# Shaping a helical minibinder against YacL

A protein surface that mixes exposed hydrophobic side chains with charged ones poses a chemical problem: a binder must cover the former without stranding the latter away from water or a partner. The putative PIN and TRAM-domain containing protein YacL, from bacteria, presents such a surface across its strands and loops.

Target sequence: MRVFILKEGKEANQGVAYLDDGTMVVVDNARKMIGRTIEATVTSVLQTTAGKMIFGRYVEDTRSTRGSRSSHATEES

Starting binder, 73 residues: SNRTAAEAVAELERLMRRFNRKERELHRERRRGGSSRIISRILRQLDRLMDMQTVVFLEYLRAKAAEEAAANQ

All structures and binding outcomes described here are computed, not measured.

The binder meets the target with two helices. From helix 1, V9, L12, E13, M16 and R17 contact the target between L46 and M53. From helix 2, M50, Q53, T54, F57, L58, Y60 and L61 lie against the target's strands, while D47 and D51 pair with target K7 and K10. Each trial mutates the running best, initially this starting design.

## Trial 1: R17→Y and D47→S

Relative to the running best, R17→Y with D47→S is predicted to reduce binding. Binder R17 originally hydrogen-bonds to target T49, and binder D47 forms a salt bridge with target K7. The variant cannot be placed reliably on the target. Losing either polar contact could be responsible, and neither mutation is kept.

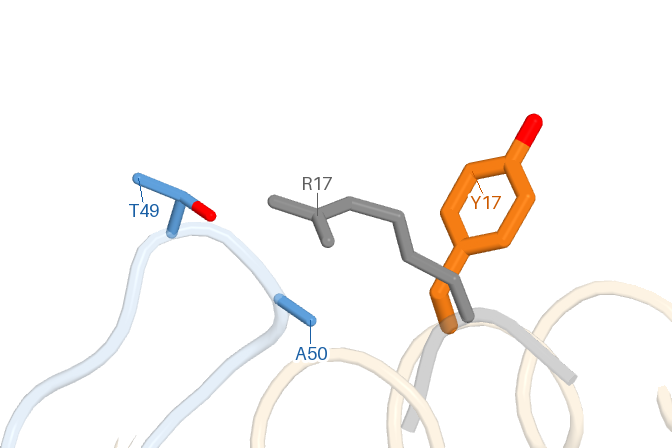
R17→Y beside target T49 and A50, with the old side chain in gray, the new one in orange and target residues in blue. Only one of the repeated predictions is pictured each time, with dashes for its possible hydrogen bonds; the text goes by what most predictions agree on, which may be fewer bonds.

## Trial 2: T54→S

For T54→S, the prediction is essentially no change from the running best. Threonine packs against target V26, whereas serine, one methyl group smaller, touches target M24. One contact may compensate for the other. T54 stays.

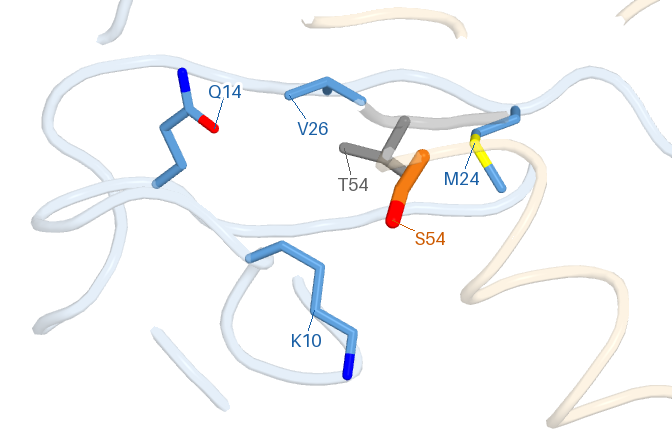
T54→S with target K10, Q14, M24 and V26.

## Trial 3: L61→F

One would expect the L61→F variant to bind more weakly than the running best. Leucine, late in helix 2, rests on target F55, and the variant has no dependable bound structure. Both side chains are hydrophobic, so the larger, rigid ring may simply fit less well. L61 stays.

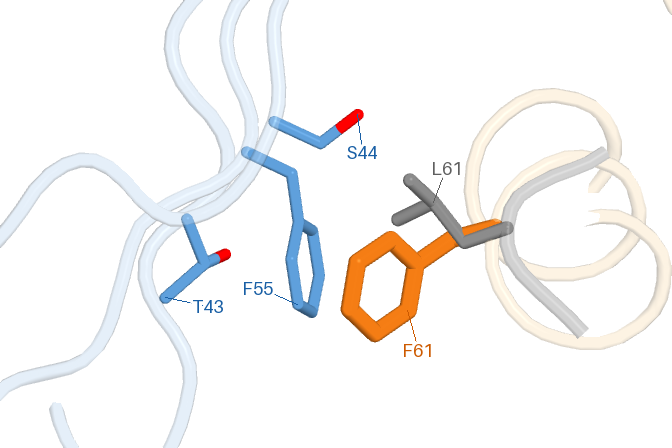
L61→F with target T43, S44 and F55.

## Trial 4: E13→H

Under E13→H, predicted affinity goes down. The helix 1 glutamate lies against target T48, at the approach to a loop. Histidine's placement is uncertain, but it exchanges a flexible, charged chain for a ring that may suit this spot poorly. E13 stays.

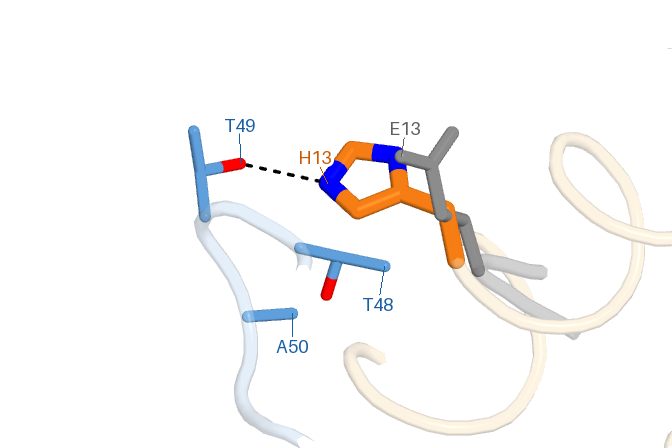
E13→H with target T48, T49 and A50.

## Trial 5: D51→Y

D51→Y does essentially nothing to modelled binding. Tyrosine preserves the packing against target K10 but gives up the salt bridge. Meanwhile, binder T54 gains a hydrogen bond to that lysine's backbone, and binder M50 trades target Y18 for V16. These changes plausibly cancel, and D51 stays.

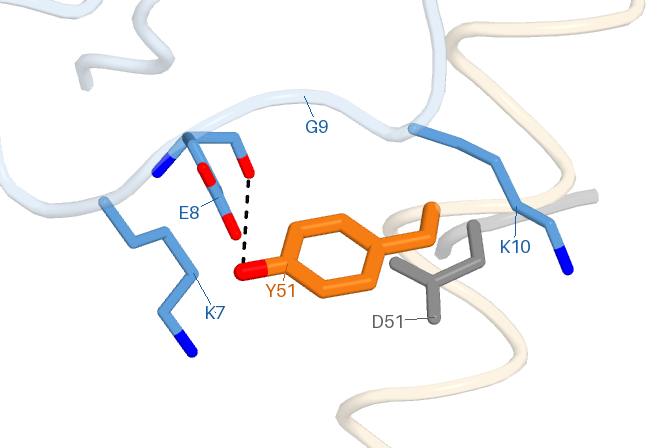
D51→Y with target K7, E8, G9 and K10.

## Trial 6: E13→S

E13→S is a predicted regression from the running best. No reliable pose emerges, but serine may be too short to reach target T48 as glutamate does. Together with the histidine result, this suggests that glutamate's reach, charge or both matter. E13 again stays.

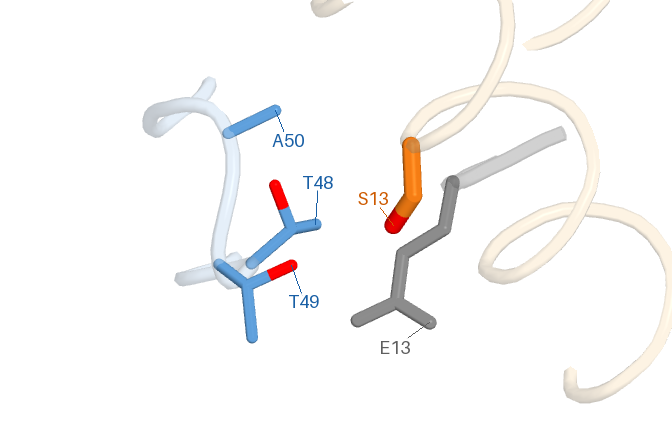
E13→S with target T48, T49 and A50.

## Trial 7: D51→T and F57→Y

One would expect D51→T with F57→Y to bind far more weakly than the running best. Threonine removes the charge that pairs with target K10. Tyrosine adds a hydroxyl to a ring nestled among target L46, M53, I54 and F55. Since position 51 has already tolerated losing its charge, burial of that hydroxyl is the likelier cause, although the mutations are not separated and the variant's pose is uncertain. Both are discarded.

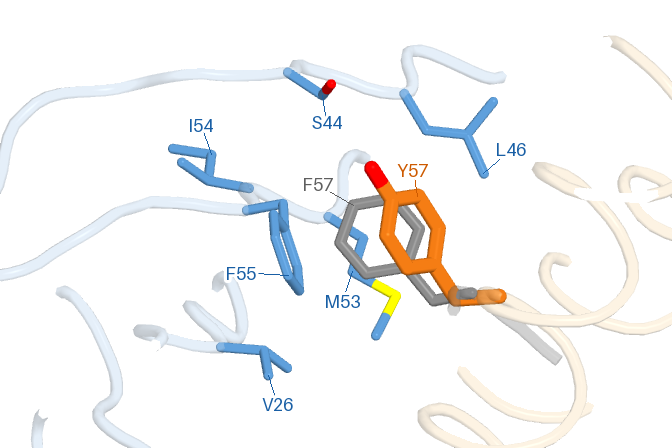
F57→Y with target V26, S44, L46, M53, I54 and F55.

## Trial 8: R62→D

Under R62→D, computed affinity holds steady. In this design the arginine only grazes target E11, so there may be little to lose. Aspartate makes no lasting contact, while binder R17 gains packing against target A50. R62 stays.

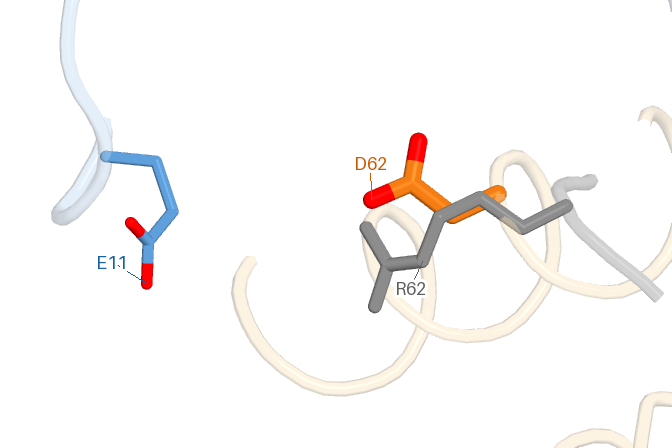
R62→D with target E11.

## Trial 9: F57→Q

The predicted effect of F57→Q is to reduce binding. A polar amide replaces the ring that contacts target L46, M53, I54 and F55, and the variant cannot be positioned with confidence. Both substitutions tried here add polarity, consistent with a patch that prefers a wholly nonpolar partner. F57 stays.

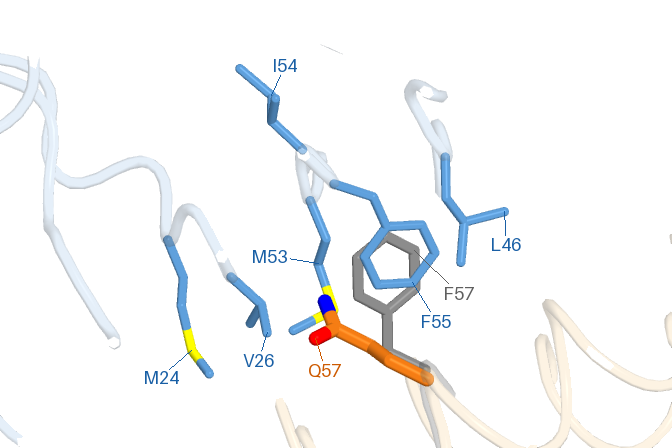
F57→Q with target M24, V26, L46, M53, I54 and F55.

## Trial 10: A8→L and S40→G

A8→L with S40→G is a predicted improvement on the running best. Neither position 8 in helix 1 nor position 40 in helix 2 touches the target consistently, before or after, so contacts do not explain the gain. An effect on the binder's own fold is possible, but neither mutation can be credited alone. Both are carried forward.

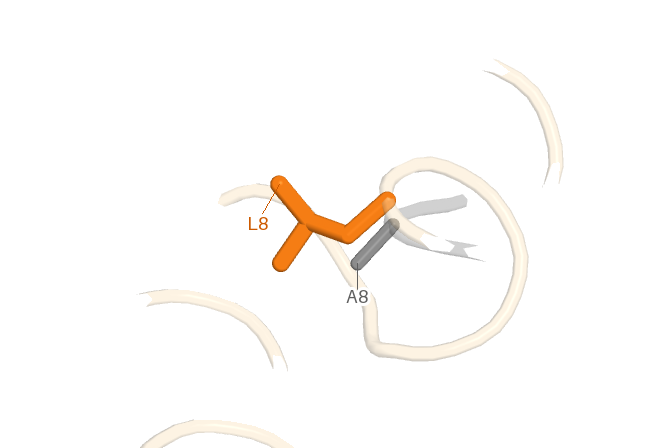
A8→L, with no target residue near enough to be drawn.

## Trial 11: L58→M

One would expect the L58→M variant to bind far more tightly than the running best. Leucine at this stage contacts target Q14 and F55. Methionine keeps F55 and lies against target E11 instead of Q14, while binder T54 picks up target M24. An unbranched, flexible chain may adapt better to this boundary between nonpolar and polar surface. M58 is carried forward.

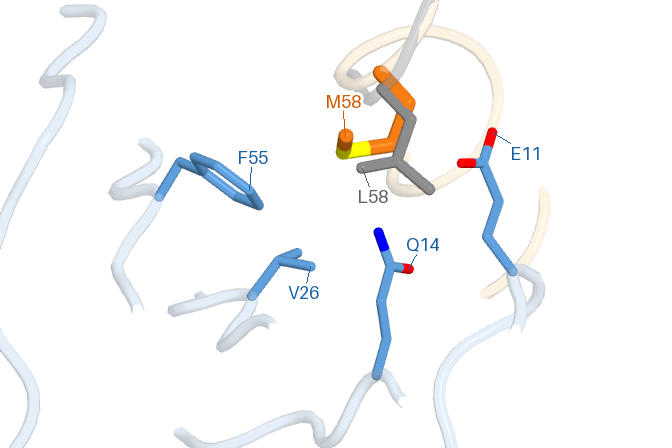
L58→M with target E11, Q14, V26 and F55.

## Trial 12: D47→H and R62→Q

Under D47→H with R62→Q, predicted affinity falls sharply. In the running best, binder D47 forms a salt bridge with target K7, and binder R62 now forms one with target E11. Neither replacement holds a target contact. Binder M50 and D51 also lose packing against target M24 and K10, respectively, though binder M58 gains target Q14.

Losing two charge pairs is a plausible cause. The earlier tolerance of R62→D does not single out D47, because the arginine then had no salt bridge to lose. Both mutations are discarded.

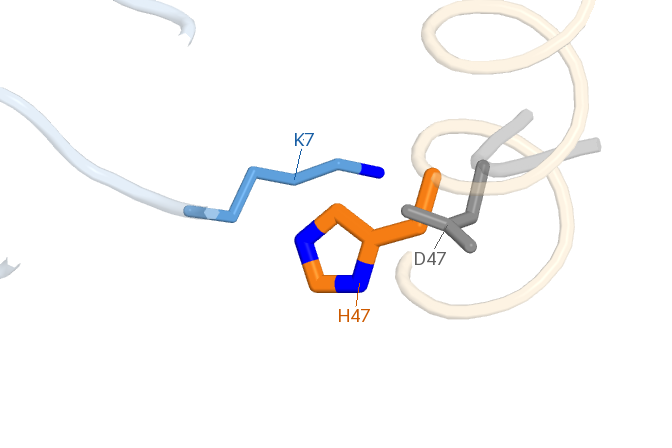
D47→H with target K7.

## Trial 13: V9→A

Relative to the running best, V9→A reduces modelled binding. Alanine still touches target L46, but with two fewer carbons it probably covers less of it. New contacts from binder M16, R17 and D51 to target K52, A50 and K10, respectively, apparently do not compensate. V9 stays.

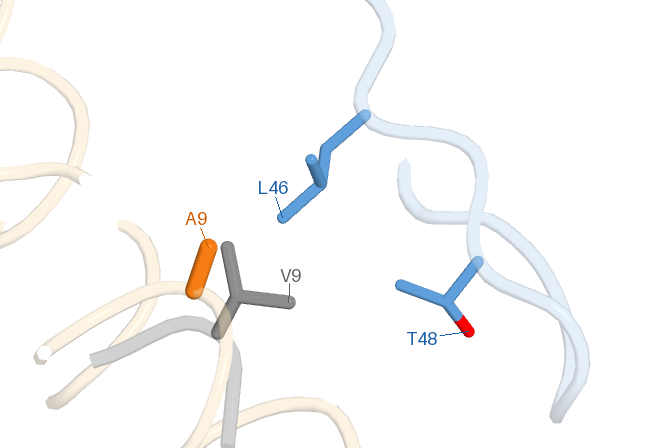
V9→A with target L46 and T48.

## Trial 14: V55→T and M58→K

V55→T with M58→K is a large predicted regression. Threonine loses valine's contact with target K10. Lysine forms a salt bridge with target E11 but leaves target F55, and binder R62 loses its own bridge to E11. Binder T54 also parts from target M24. The variant seems to swap one charge pair for another while sacrificing nonpolar packing, though each mutation's share is unknown. Neither is kept.

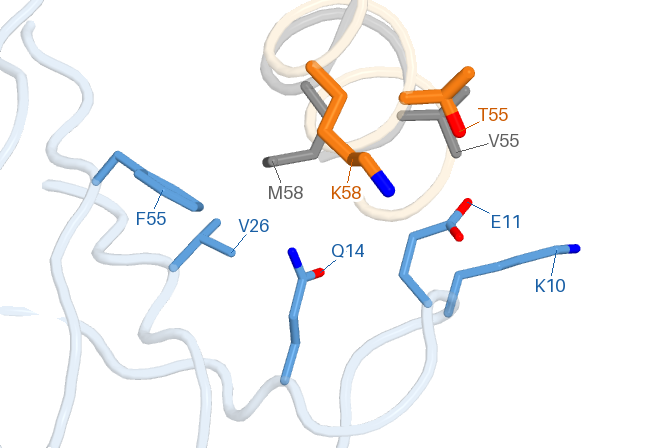
M58→K and V55→T with target K10, E11, Q14, V26 and F55.

## Trial 15: H27→K

One would expect the H27→K variant to bind about as tightly as the running best. Neither side chain at this helix 1 position engages the target steadily, and a regained hydrogen bond from binder R17 to target T49 brings no evident benefit. H27 stays.

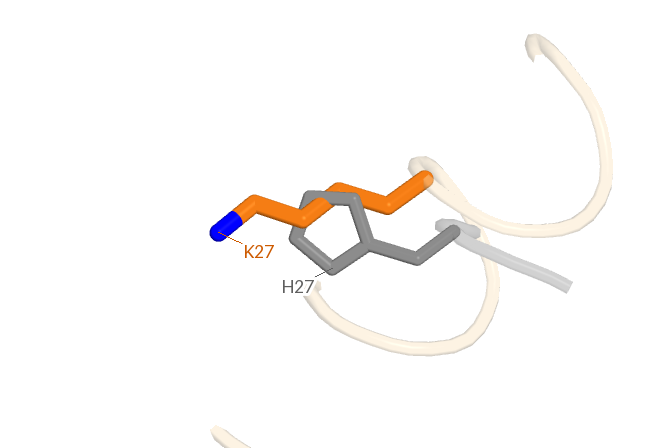
H27→K, with no target residue near enough to be drawn.

## Trial 16: Q53→L

Under Q53→L, predicted affinity goes up. Glutamine contacts target M24, whereas leucine reaches both target M24 and M53, and its hydrocarbon chain probably suits these methionines better. Helix 1 also gains contacts: binder F19 and E23 pack against target Y18, with E23 adding a hydrogen bond. In exchange, binder M50 leaves Y18 and binder T54 leaves target M24. L53 is carried forward.

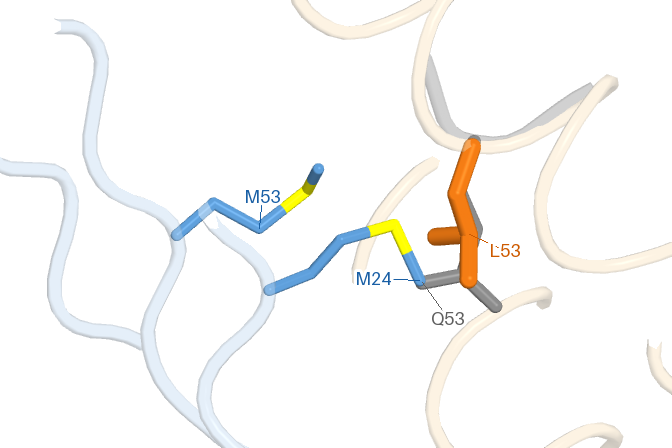
Q53→L with target M24 and M53.

## Trial 17: F19→M

F19→M is predicted to reduce binding. Phenylalanine packs against target Y18, which methionine only brushes, and binder E23 loses both its packing and its hydrogen bond there. Binder M50 returns to Y18 and leaves target L6. The aromatic ring may help hold the tyrosine where E23 can reach it. F19 stays.

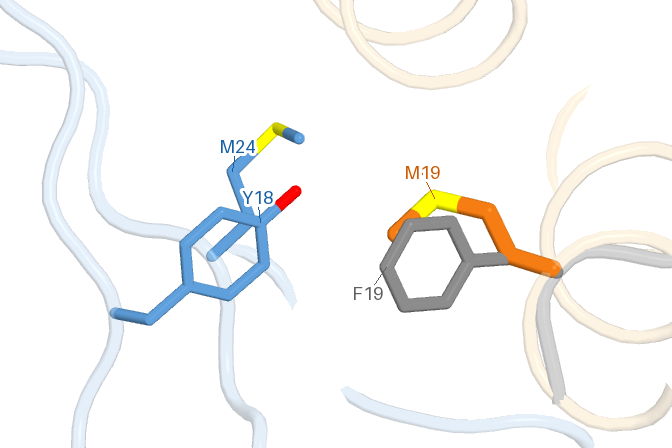
F19→M with target Y18 and M24.

## The final design: A8→L, S40→G, Q53→L and L58→M

The best design overall comes from trial 16 and is predicted to bind far better than the start, with a confidently modelled interface.

Final sequence: SNRTAAELVAELERLMRRFNRKERELHRERRRGGSSRIIGRILRQLDRLMDMLTVVFMEYLRAKAAEEAAANQ

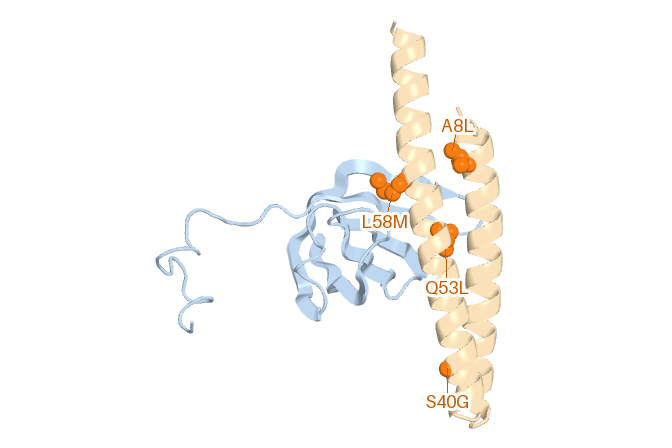
The final complex, with the target in pale blue, the binder in pale orange and the side chains that differ from the start as orange spheres.

## What this target wants from a binder

The predictions favor a nonpolar center: binder F57 against target L46, M53, I54 and F55, leucine at binder position 53 against the two target methionines, and flexible methionine at 58 beside target F55. Around these, they favor valine over alanine at binder position 9, leucine over phenylalanine at 61, and phenylalanine at 19, which joins binder E23 on target Y18.

At the margins, the favored design keeps E13 by target T48 and T49, D47 opposite target K7, and R62 opposite target E11, although the evidence for these two salt bridges comes from double mutations. Binder L8 and G40 are favored as a pair, for reasons the contacts leave open, and positions 27, 51 and 54 each tolerate a substitution.

The predictions argue against placing polar groups in the hydrophobic center, shrinking or enlarging the side chains that already fit around it, and removing the charge pairs at 47 and 62 together.